User: The target is the flagellar basal body rod protein FlgB from Actinomycetes.

Target sequence: MLESVTSSALISALDGLALRQRSIAENIANVNTPDYHAKRVRFEDELRAAVESGSGTVSPTVQRSLEPTRLNGNNVNLDTETLSNIDTVLRFQFASQAIGGQAASISKAIGQASA

Starting nanobody: QVQLVESGGGPVEAGGSLRLSCAASGRTSDILAMAWFRQAPGKEREFLSVLRVLTGRTSIADSVKGRFTMSRDPAKITVYLQMNGLKPEDTAVYYCAATRTFSIGGLRSPEQYGDWGQGTQVTVSS

A model of the two together, with the target as the first chain:
Amino acid sequence: MLESVTSSALISALDGLALRQRSIAENIANVNTPDYHAKRVRFEDELRAAVESGSGTVSPTVQRSLEPTRLNGNNVNLDTETLSNIDTVLRFQFASQAIGGQAASISKAIGQASA
Amino acid sequence: QVQLVESGGGPVEAGGSLRLSCAASGRTSDILAMAWFRQAPGKEREFLSVLRVLTGRTSIADSVKGRFTMSRDPAKITVYLQMNGLKPEDTAVYYCAATRTFSIGGLRSPEQYGDWGQGTQVTVSS
């Protein structure tokens, strides 16, 4: 049994971060689309609550950006999206490494006992 | 509004192999995970495997680890369950399921899935 609350939370965070990255890519692809509003993916507060309760499902939410629109009705800000993308990629890499370190520690304890 | 269609089941001799397919159609863009379950006569649905669509990560039940492998078409509209070394106790109806949520518990419970296929029968003879 390799699935703990911490491990499950990290795997769920990867899913949320992947969804956020997809939304950022969609925003950037629509930077010039009239009436398009940037999409934001939020899941961290719900995930934290689920971790504290020990079991729960998390439905990621996609919300529209509240930033002001330009004259064409579009509110995508490329600087904001680029910085959000960098942050999302870094968090994804960090969570991936954390999962790998947890699995290696468990594997090391079991493997050393059998060697 | 997701439709899931399983295929690839049938009779097979013990020690044999089968590859099940599950094709998803309809509003597939919101699917976060797809899973395989099975239900033997008189038993509850048993989790076998799950694939997390956005990351590609898979998990497999300990009872079938080493014998069953889950994979997907790169376009992510079809998932597969490769079943090797089949035993008579693997006889069951095999179901594909999909969900739009993720869970701390690892998506192993049937109630976490909102969309289900009709099932495909696998019968393993001695």

Advisor: All structures here are modeled, so every effect on binding is a prediction rather than a measurement.

User: With each chain numbered sequentially, the first candidate is T55D/G106F. Binder T55 in CDR2 rests against target L14, and G106 in CDR3 grazes target S8. What happens?

Advisor: The result is a large predicted loss, and the starting design remains the incumbent. No reliable bound arrangement emerges, so the new contacts are unknown. Aspartate may be poorly suited to a nonpolar leucine neighbor, and phenylalanine may need room that glycine does not. Either edit could be responsible.

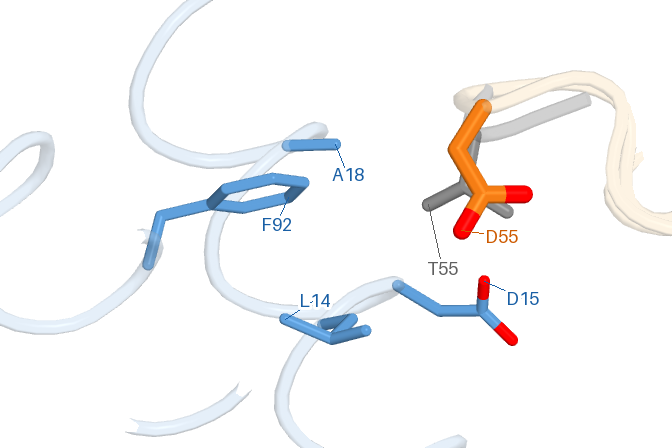
T55D is overlaid on the incumbent's pose near target L14, D15, A18 and F92, with the old side chain gray, the new one orange and target residues blue. These views use one predicted model apiece and draw its polar contacts as dashes; the text follows the consensus of the predictions, so the two can differ.

User: What about T55K/F102S? Besides T55 on target L14, this changes F102 in CDR3, which lies against target S12, D15, G16, F43, V58 and P60 and pairs its backbone with V58.

Advisor: Predicted binding is greatly reduced, and the binder's placement is uncertain. Serine probably leaves much of the ring's space empty, though the lysine may also contribute.

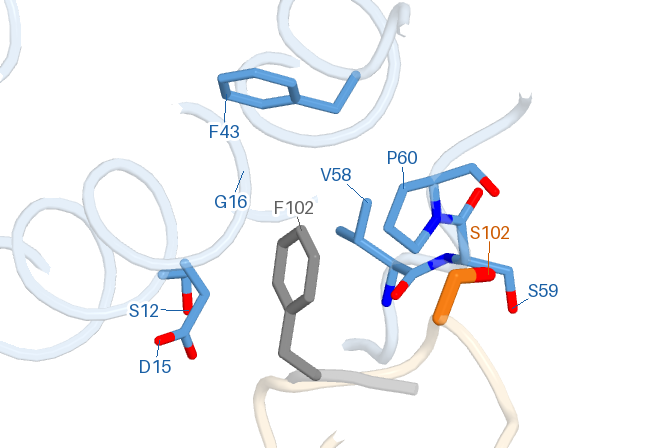
F102S is superimposed on the incumbent's pose among target S12, G16, F43, V58 and P60.

User: In L54A/S103D, binder L54 in CDR2 starts out against target A18 and L19. S103 hydrogen-bonds through its backbone to target S12 and also bonds to the backbone of target G56. How does it fare?

Advisor: This pair is expected to hurt badly and yields no dependable complex. Alanine would cover less of the nonpolar helix surface, while aspartate could bring a charge into a place where water cannot easily stabilize it.

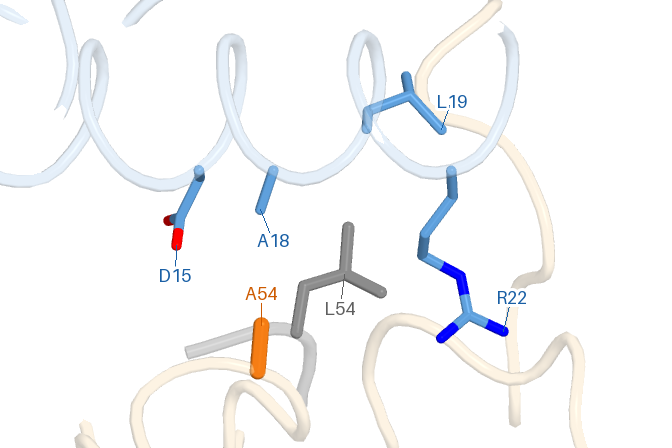
L54A appears with target D15, A18, L19 and R22.

User: Consider L32D/G106A. Binder L32 in CDR1 leans on target P60, and G106 lightly touches target S8.

Advisor: It is computed to be strongly unfavorable, with no trustworthy contacts to inspect. A carboxylate is a poor substitute for leucine against a proline ring. G106 may also need its small size or flexibility, but neither of its replacements comes alone.

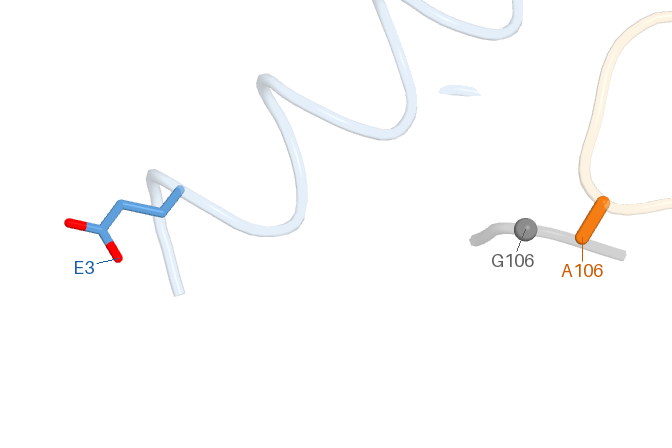
G106A is shown with target E3.

User: And R52Y/I104T? Binder R52 in CDR2 contacts target I11 and forms a salt bridge with target D15. I104 in CDR3 touches target V5, A9 and A50, and its backbone hydrogen-bonds to target S8 and G56.

Advisor: A large loss is predicted, and the binding geometry is unresolved. Tyrosine cannot supply the positive charge that pairs with D15, which is a plausible cause. Threonine keeps isoleucine's branched shape and backbone groups, so it may be the milder edit.

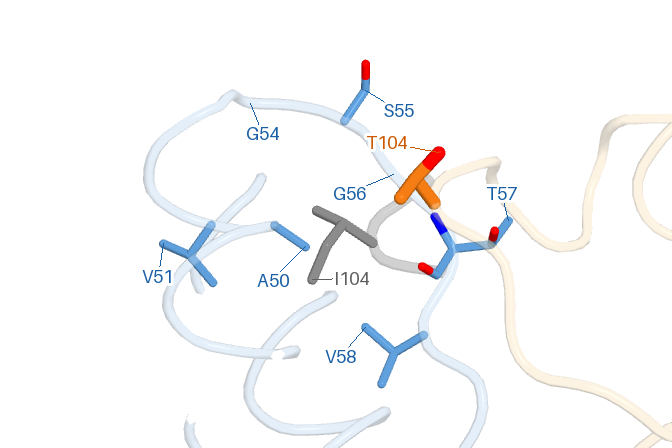
I104T is laid onto the incumbent's pose beside target A50, V51 and G54 through V58.

User: How does S29Y/T101N compare? The backbone of binder S29 in CDR1 hydrogen-bonds to target R22, and T101 in CDR3 sits against target S59.

Advisor: It is predicted to be very damaging. Without a credible complex, the cause stays open: tyrosine might crowd CDR1, or asparagine might lack the compact branching that supports CDR3 beside the target loop.

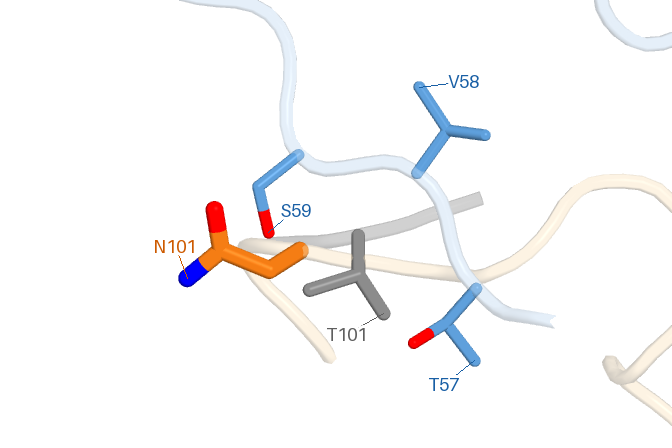
T101N is overlaid on the incumbent's pose next to target T57, V58 and S59.

User: What does D30N/I104F do? Binder D30 in CDR1 has no persistent target contact, whereas I104 meets target V5, A9 and A50 and bonds to target S8 and G56.

Advisor: Predicted binding is sharply reduced, and the binder finds no well-defined position. A rigid ring may be too bulky at 104, although removing the charge at 30 could act indirectly.

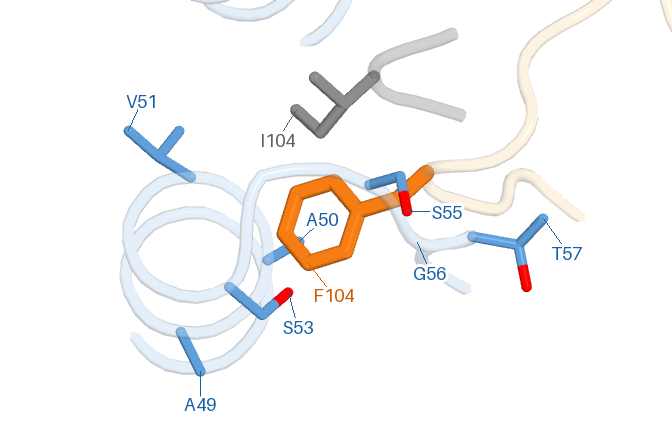
I104F is placed on the incumbent's pose near target A49, A50, V51, S55 and G56.

User: Take S29N/R108N. Binder S29 has its backbone bond to target R22, and R108 in CDR3 makes no lasting contact with the target.

Advisor: Predicted binding is essentially unchanged, so the starting design stays the incumbent. N29 keeps the bond to R22, and N108 still has no regular partner. A bond made by the backbone can survive a side-chain swap, which probably explains the tolerance at 29.

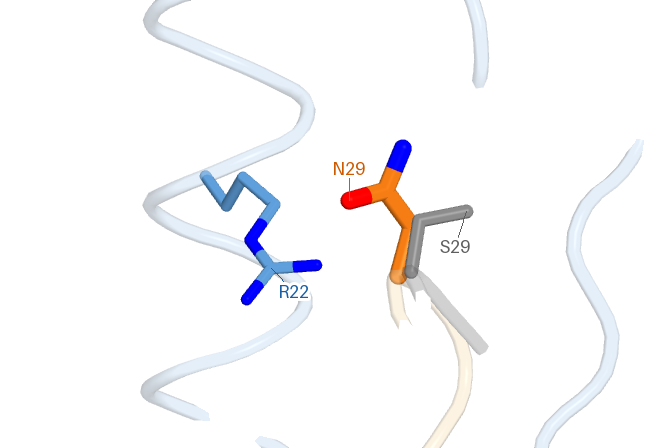
S29N is drawn with target R22.

User: What about R52Y/I104R? Binder R52 pairs with target D15 and touches target I11, while I104 nestles against target V5, A9 and A50.

Advisor: This candidate is computed to be highly unfavorable and gives no convincing bound structure. It removes the charge needed for the salt bridge and puts a long, charged side chain at a largely nonpolar site. R52Y recurs in a large loss, but its partner is suspect too.

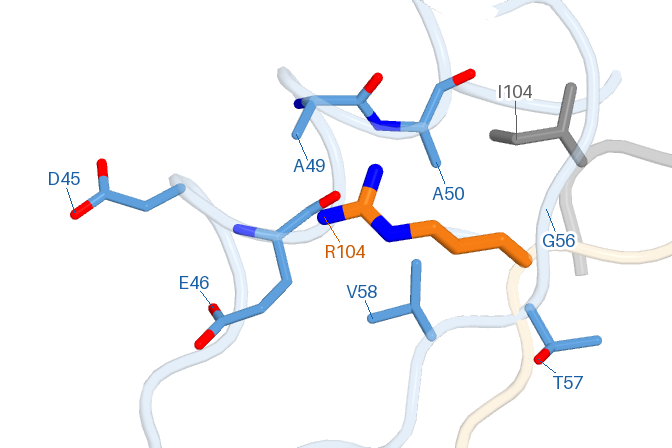
I104R is superimposed on the incumbent's pose with target D45, E46, A49, A50 and G56.

User: And F102L/S103I? Binder F102 fills the space bordered by target S12, D15, G16, F43, V58 and P60, and S103 hydrogen-bonds to target S12 and G56.

Advisor: The pair is expected to hurt severely, and its contacts cannot be assigned. Isoleucine adds bulk and lacks the hydroxyl that presumably bonds to G56. Leucine stays hydrophobic, but its forked shape may fit the site poorly.

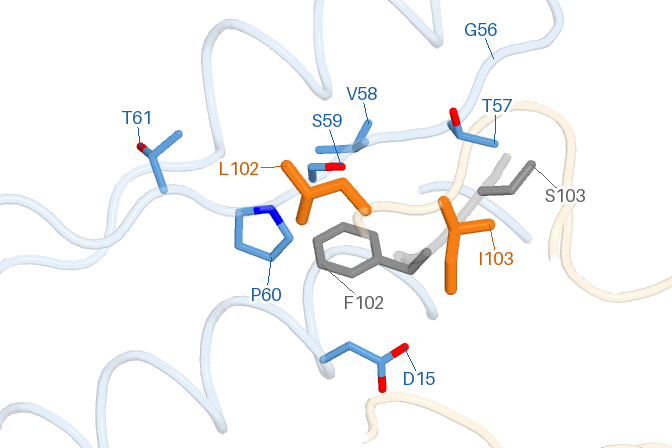
F102L/S103I is laid onto the incumbent's pose beside target D15 and G56 through T61.

User: How does R52K/L54V fare? Binder R52 engages target I11 and D15, and L54 covers target A18 and L19.

Advisor: Although both edits are conservative, the predicted loss is large, with no reliable placement. Lysine keeps the charge but lacks arginine's reach and flat hydrogen-bonding group, and valine is shorter than leucine. This suggests that geometry matters at one or both positions.

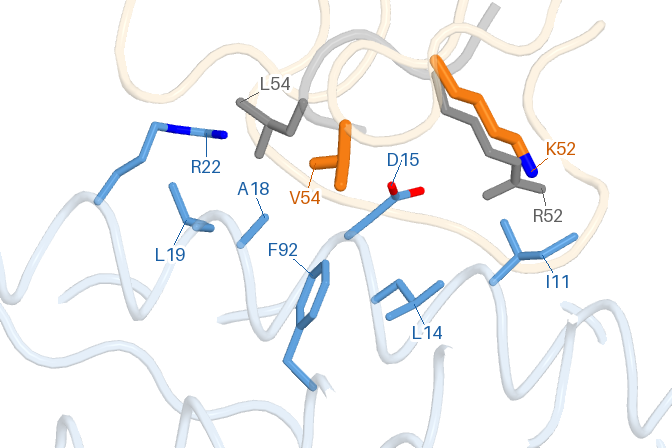
R52K/L54V appears with target I11, L14, D15, A18, L19, R22 and F92.

User: What happens with R52N/S103D? Binder R52 has the salt bridge to target D15, and S103 bonds to target S12 and G56.

Advisor: It is predicted to be highly damaging, and the complex is too uncertain to read. Asparagine is short and neutral, while aspartate cannot donate a side-chain hydrogen bond as serine can. Both polar links may suffer.

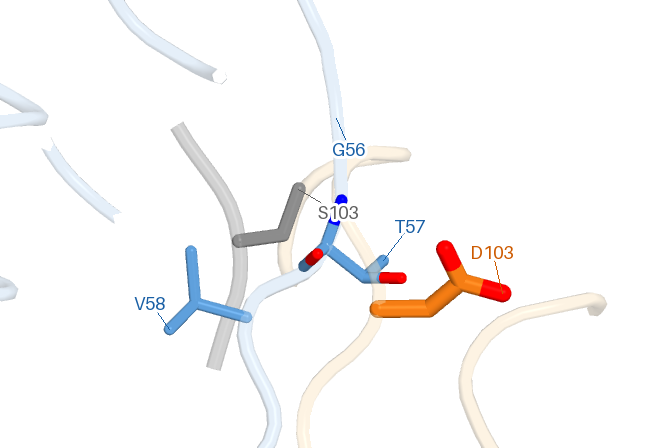
S103D is overlaid on the incumbent's pose near target G56, T57 and V58.

User: Consider I104P/G105A. Binder I104 uses its backbone to bond with target S8 and G56, and its neighbor G105 just brushes S8.

Advisor: Predicted binding is much reduced, and no clear binding mode appears. Proline has no backbone NH and restricts the loop's shape, so it could disrupt those bonds. The alanine's share is unknown.

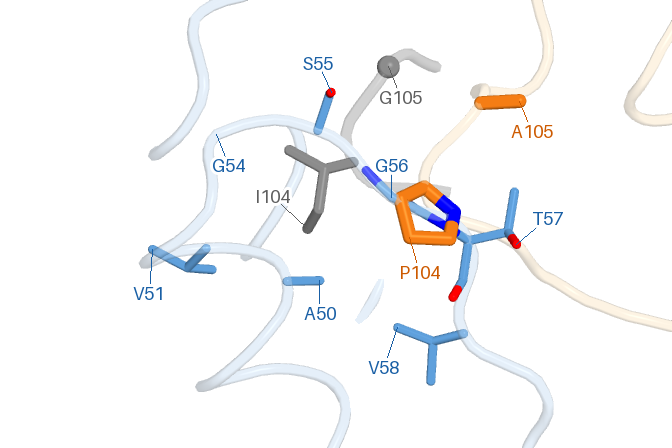
I104P/G105A is placed on the incumbent's pose with target A50, V51 and G54 through V58.

User: What about R100Y/Q112E? Both lie in CDR3, where binder R100 grazes target P60 and Q112 grazes target T57.

Advisor: This is a predicted gain, and the candidate becomes the incumbent, carrying both edits forward. Y100 still only skims P60, while E112 now rests against T57. That closer contact may help, as might a change in how the loop is supported. The contacts explain little more, and neither edit can be credited alone.

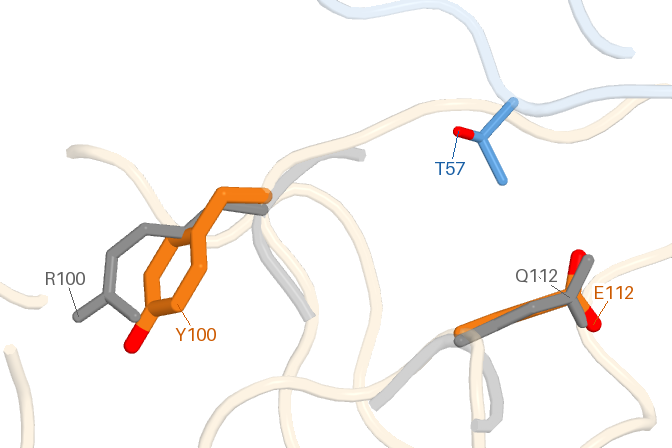
R100Y/Q112E is shown with target T57.

User: How does I104T/G105T compare with that incumbent? There, binder I104 contacts target A50, V51, G54 and S55, with backbone bonds to target S8 and G56. G105 lightly touches those last two.

Advisor: It is predicted to be tolerated, with little net change, and is not carried forward. T104 keeps A50, V51 and the backbone pairing with G56, and adds another hydrogen bond to the G56 backbone. It gives up G54, S55 and the S8 bond, and binder T101 loses target S59. T105 remains in only light contact.

The new bond may offset those losses. The result also points toward R52Y and I104P as the main problems in R52Y/I104T and I104P/G105A, though the background differs.

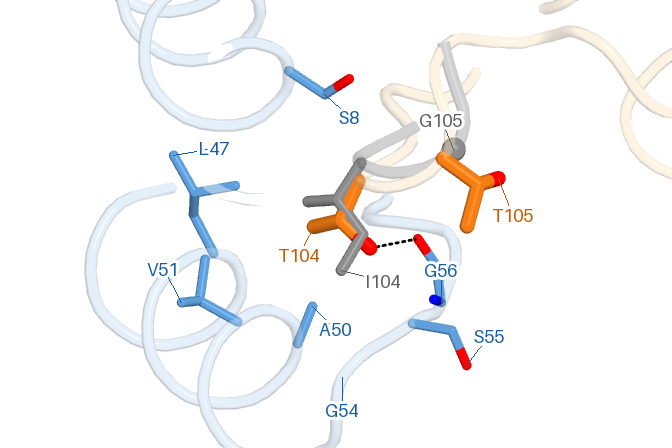
I104T/G105T is drawn among target S8, L47, A50, V51, G54, S55 and G56.

User: And L54N/F102Y? In the incumbent, binder L54 lies on target A18, L19 and R22, and F102 contacts target S12, D15, G16, F43, V58 and P60.

Advisor: The pair is computed to be strongly unfavorable, so the incumbent stands. No dependable structure shows the new contacts. Both edits add polar groups at mostly nonpolar sites, and the tyrosine hydroxyl may lack room or a bonding partner.

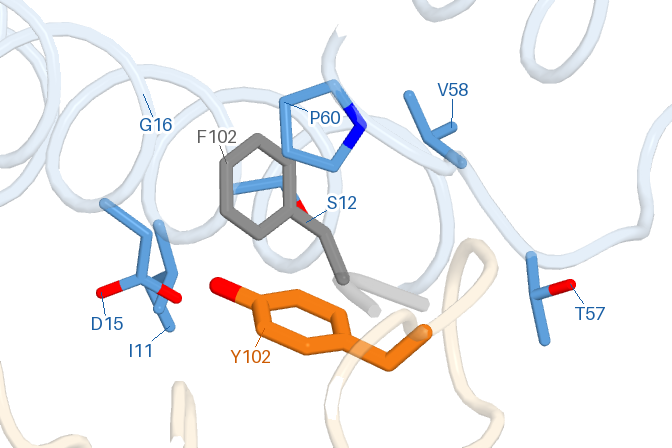
F102Y is superimposed on the incumbent's pose near target I11, S12, D15, G16, V58 and P60.

User: What does T101V/F102M do? Binder T101 touches target S59, and F102 occupies that same site around target G16, F43 and P60, its backbone paired with target V58.

Advisor: Predicted binding is greatly improved, making this the new incumbent. V101 lies against target T57 instead of S59. M102 retains target S12, G16, F43, V58 and P60 and the backbone pairing, drops D15 and reaches L47.

Flexible, unbranched methionine may follow this hydrophobic recess better than a ring or leucine can. Valine keeps threonine's branching without the hydroxyl and may favor an extended backbone. Their separate contributions are unknown.

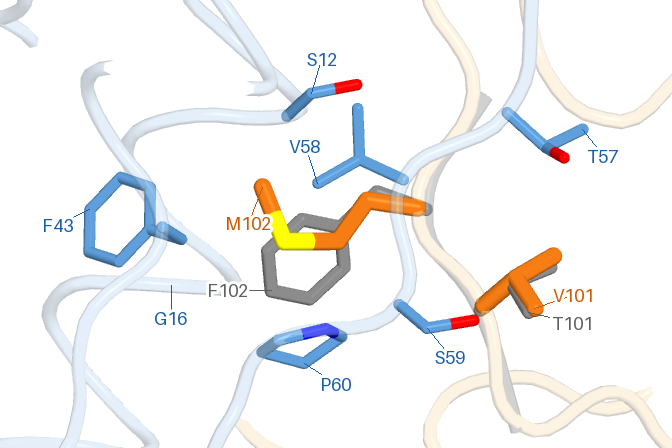
T101V/F102M appears with target S12, G16, F43 and T57 through P60.

User: Which design is best overall?

Advisor: It is R100Y/T101V/F102M/Q112E, a large predicted gain over the start.

Final sequence: QVQLVESGGGPVEAGGSLRLSCAASGRTSDILAMAWFRQAPGKEREFLSVLRVLTGRTSIADSVKGRFTMSRDPAKITVYLQMNGLKPEDTAVYYCAATYVMSIGGLRSPEEYGDWGQGTQVTVSS

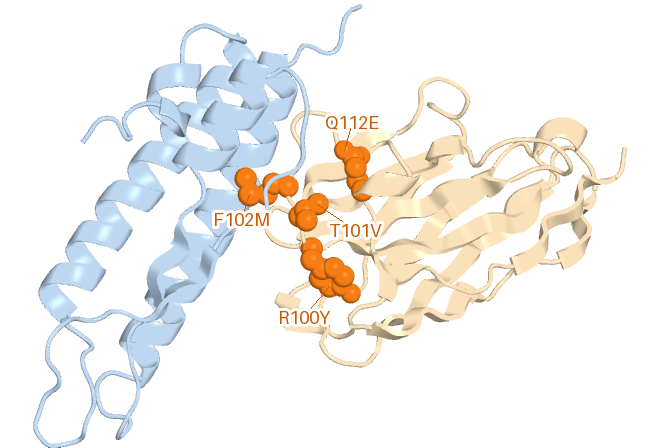
The whole final complex has the target in pale blue and the binder in pale orange, with side chains that differ from the start as orange spheres.

User: What does this target want from a binder?

Advisor: The predictions favor a CDR3 that bonds its backbone to target S8, S12, G56 and V58 while filling the nearby hydrophobic space. The best combination has valine at binder 101, methionine at 102 reaching target F43 and L47, a small serine at 103, and a compact branched residue at 104 against target A50 and V51. Binder Y100 and E112 are favored together at the edge.

Along the target helix, the predictions favor keeping binder R52 for the salt bridge to target D15, L54 against target A18 and L19, and T55 against target L14 and F92. In CDR1, a nonpolar L32 suits target P60, and serine or asparagine at 29 supplies the backbone bond to target R22.

Because all edits come in pairs, rules for single positions are inferences. With that limit, the predictions argue against replacing binder R52, shortening L54, adding charge at 32, 55, 103 or 104, placing a hydroxyl at 102, putting proline or an aromatic ring at 104, or enlarging G106.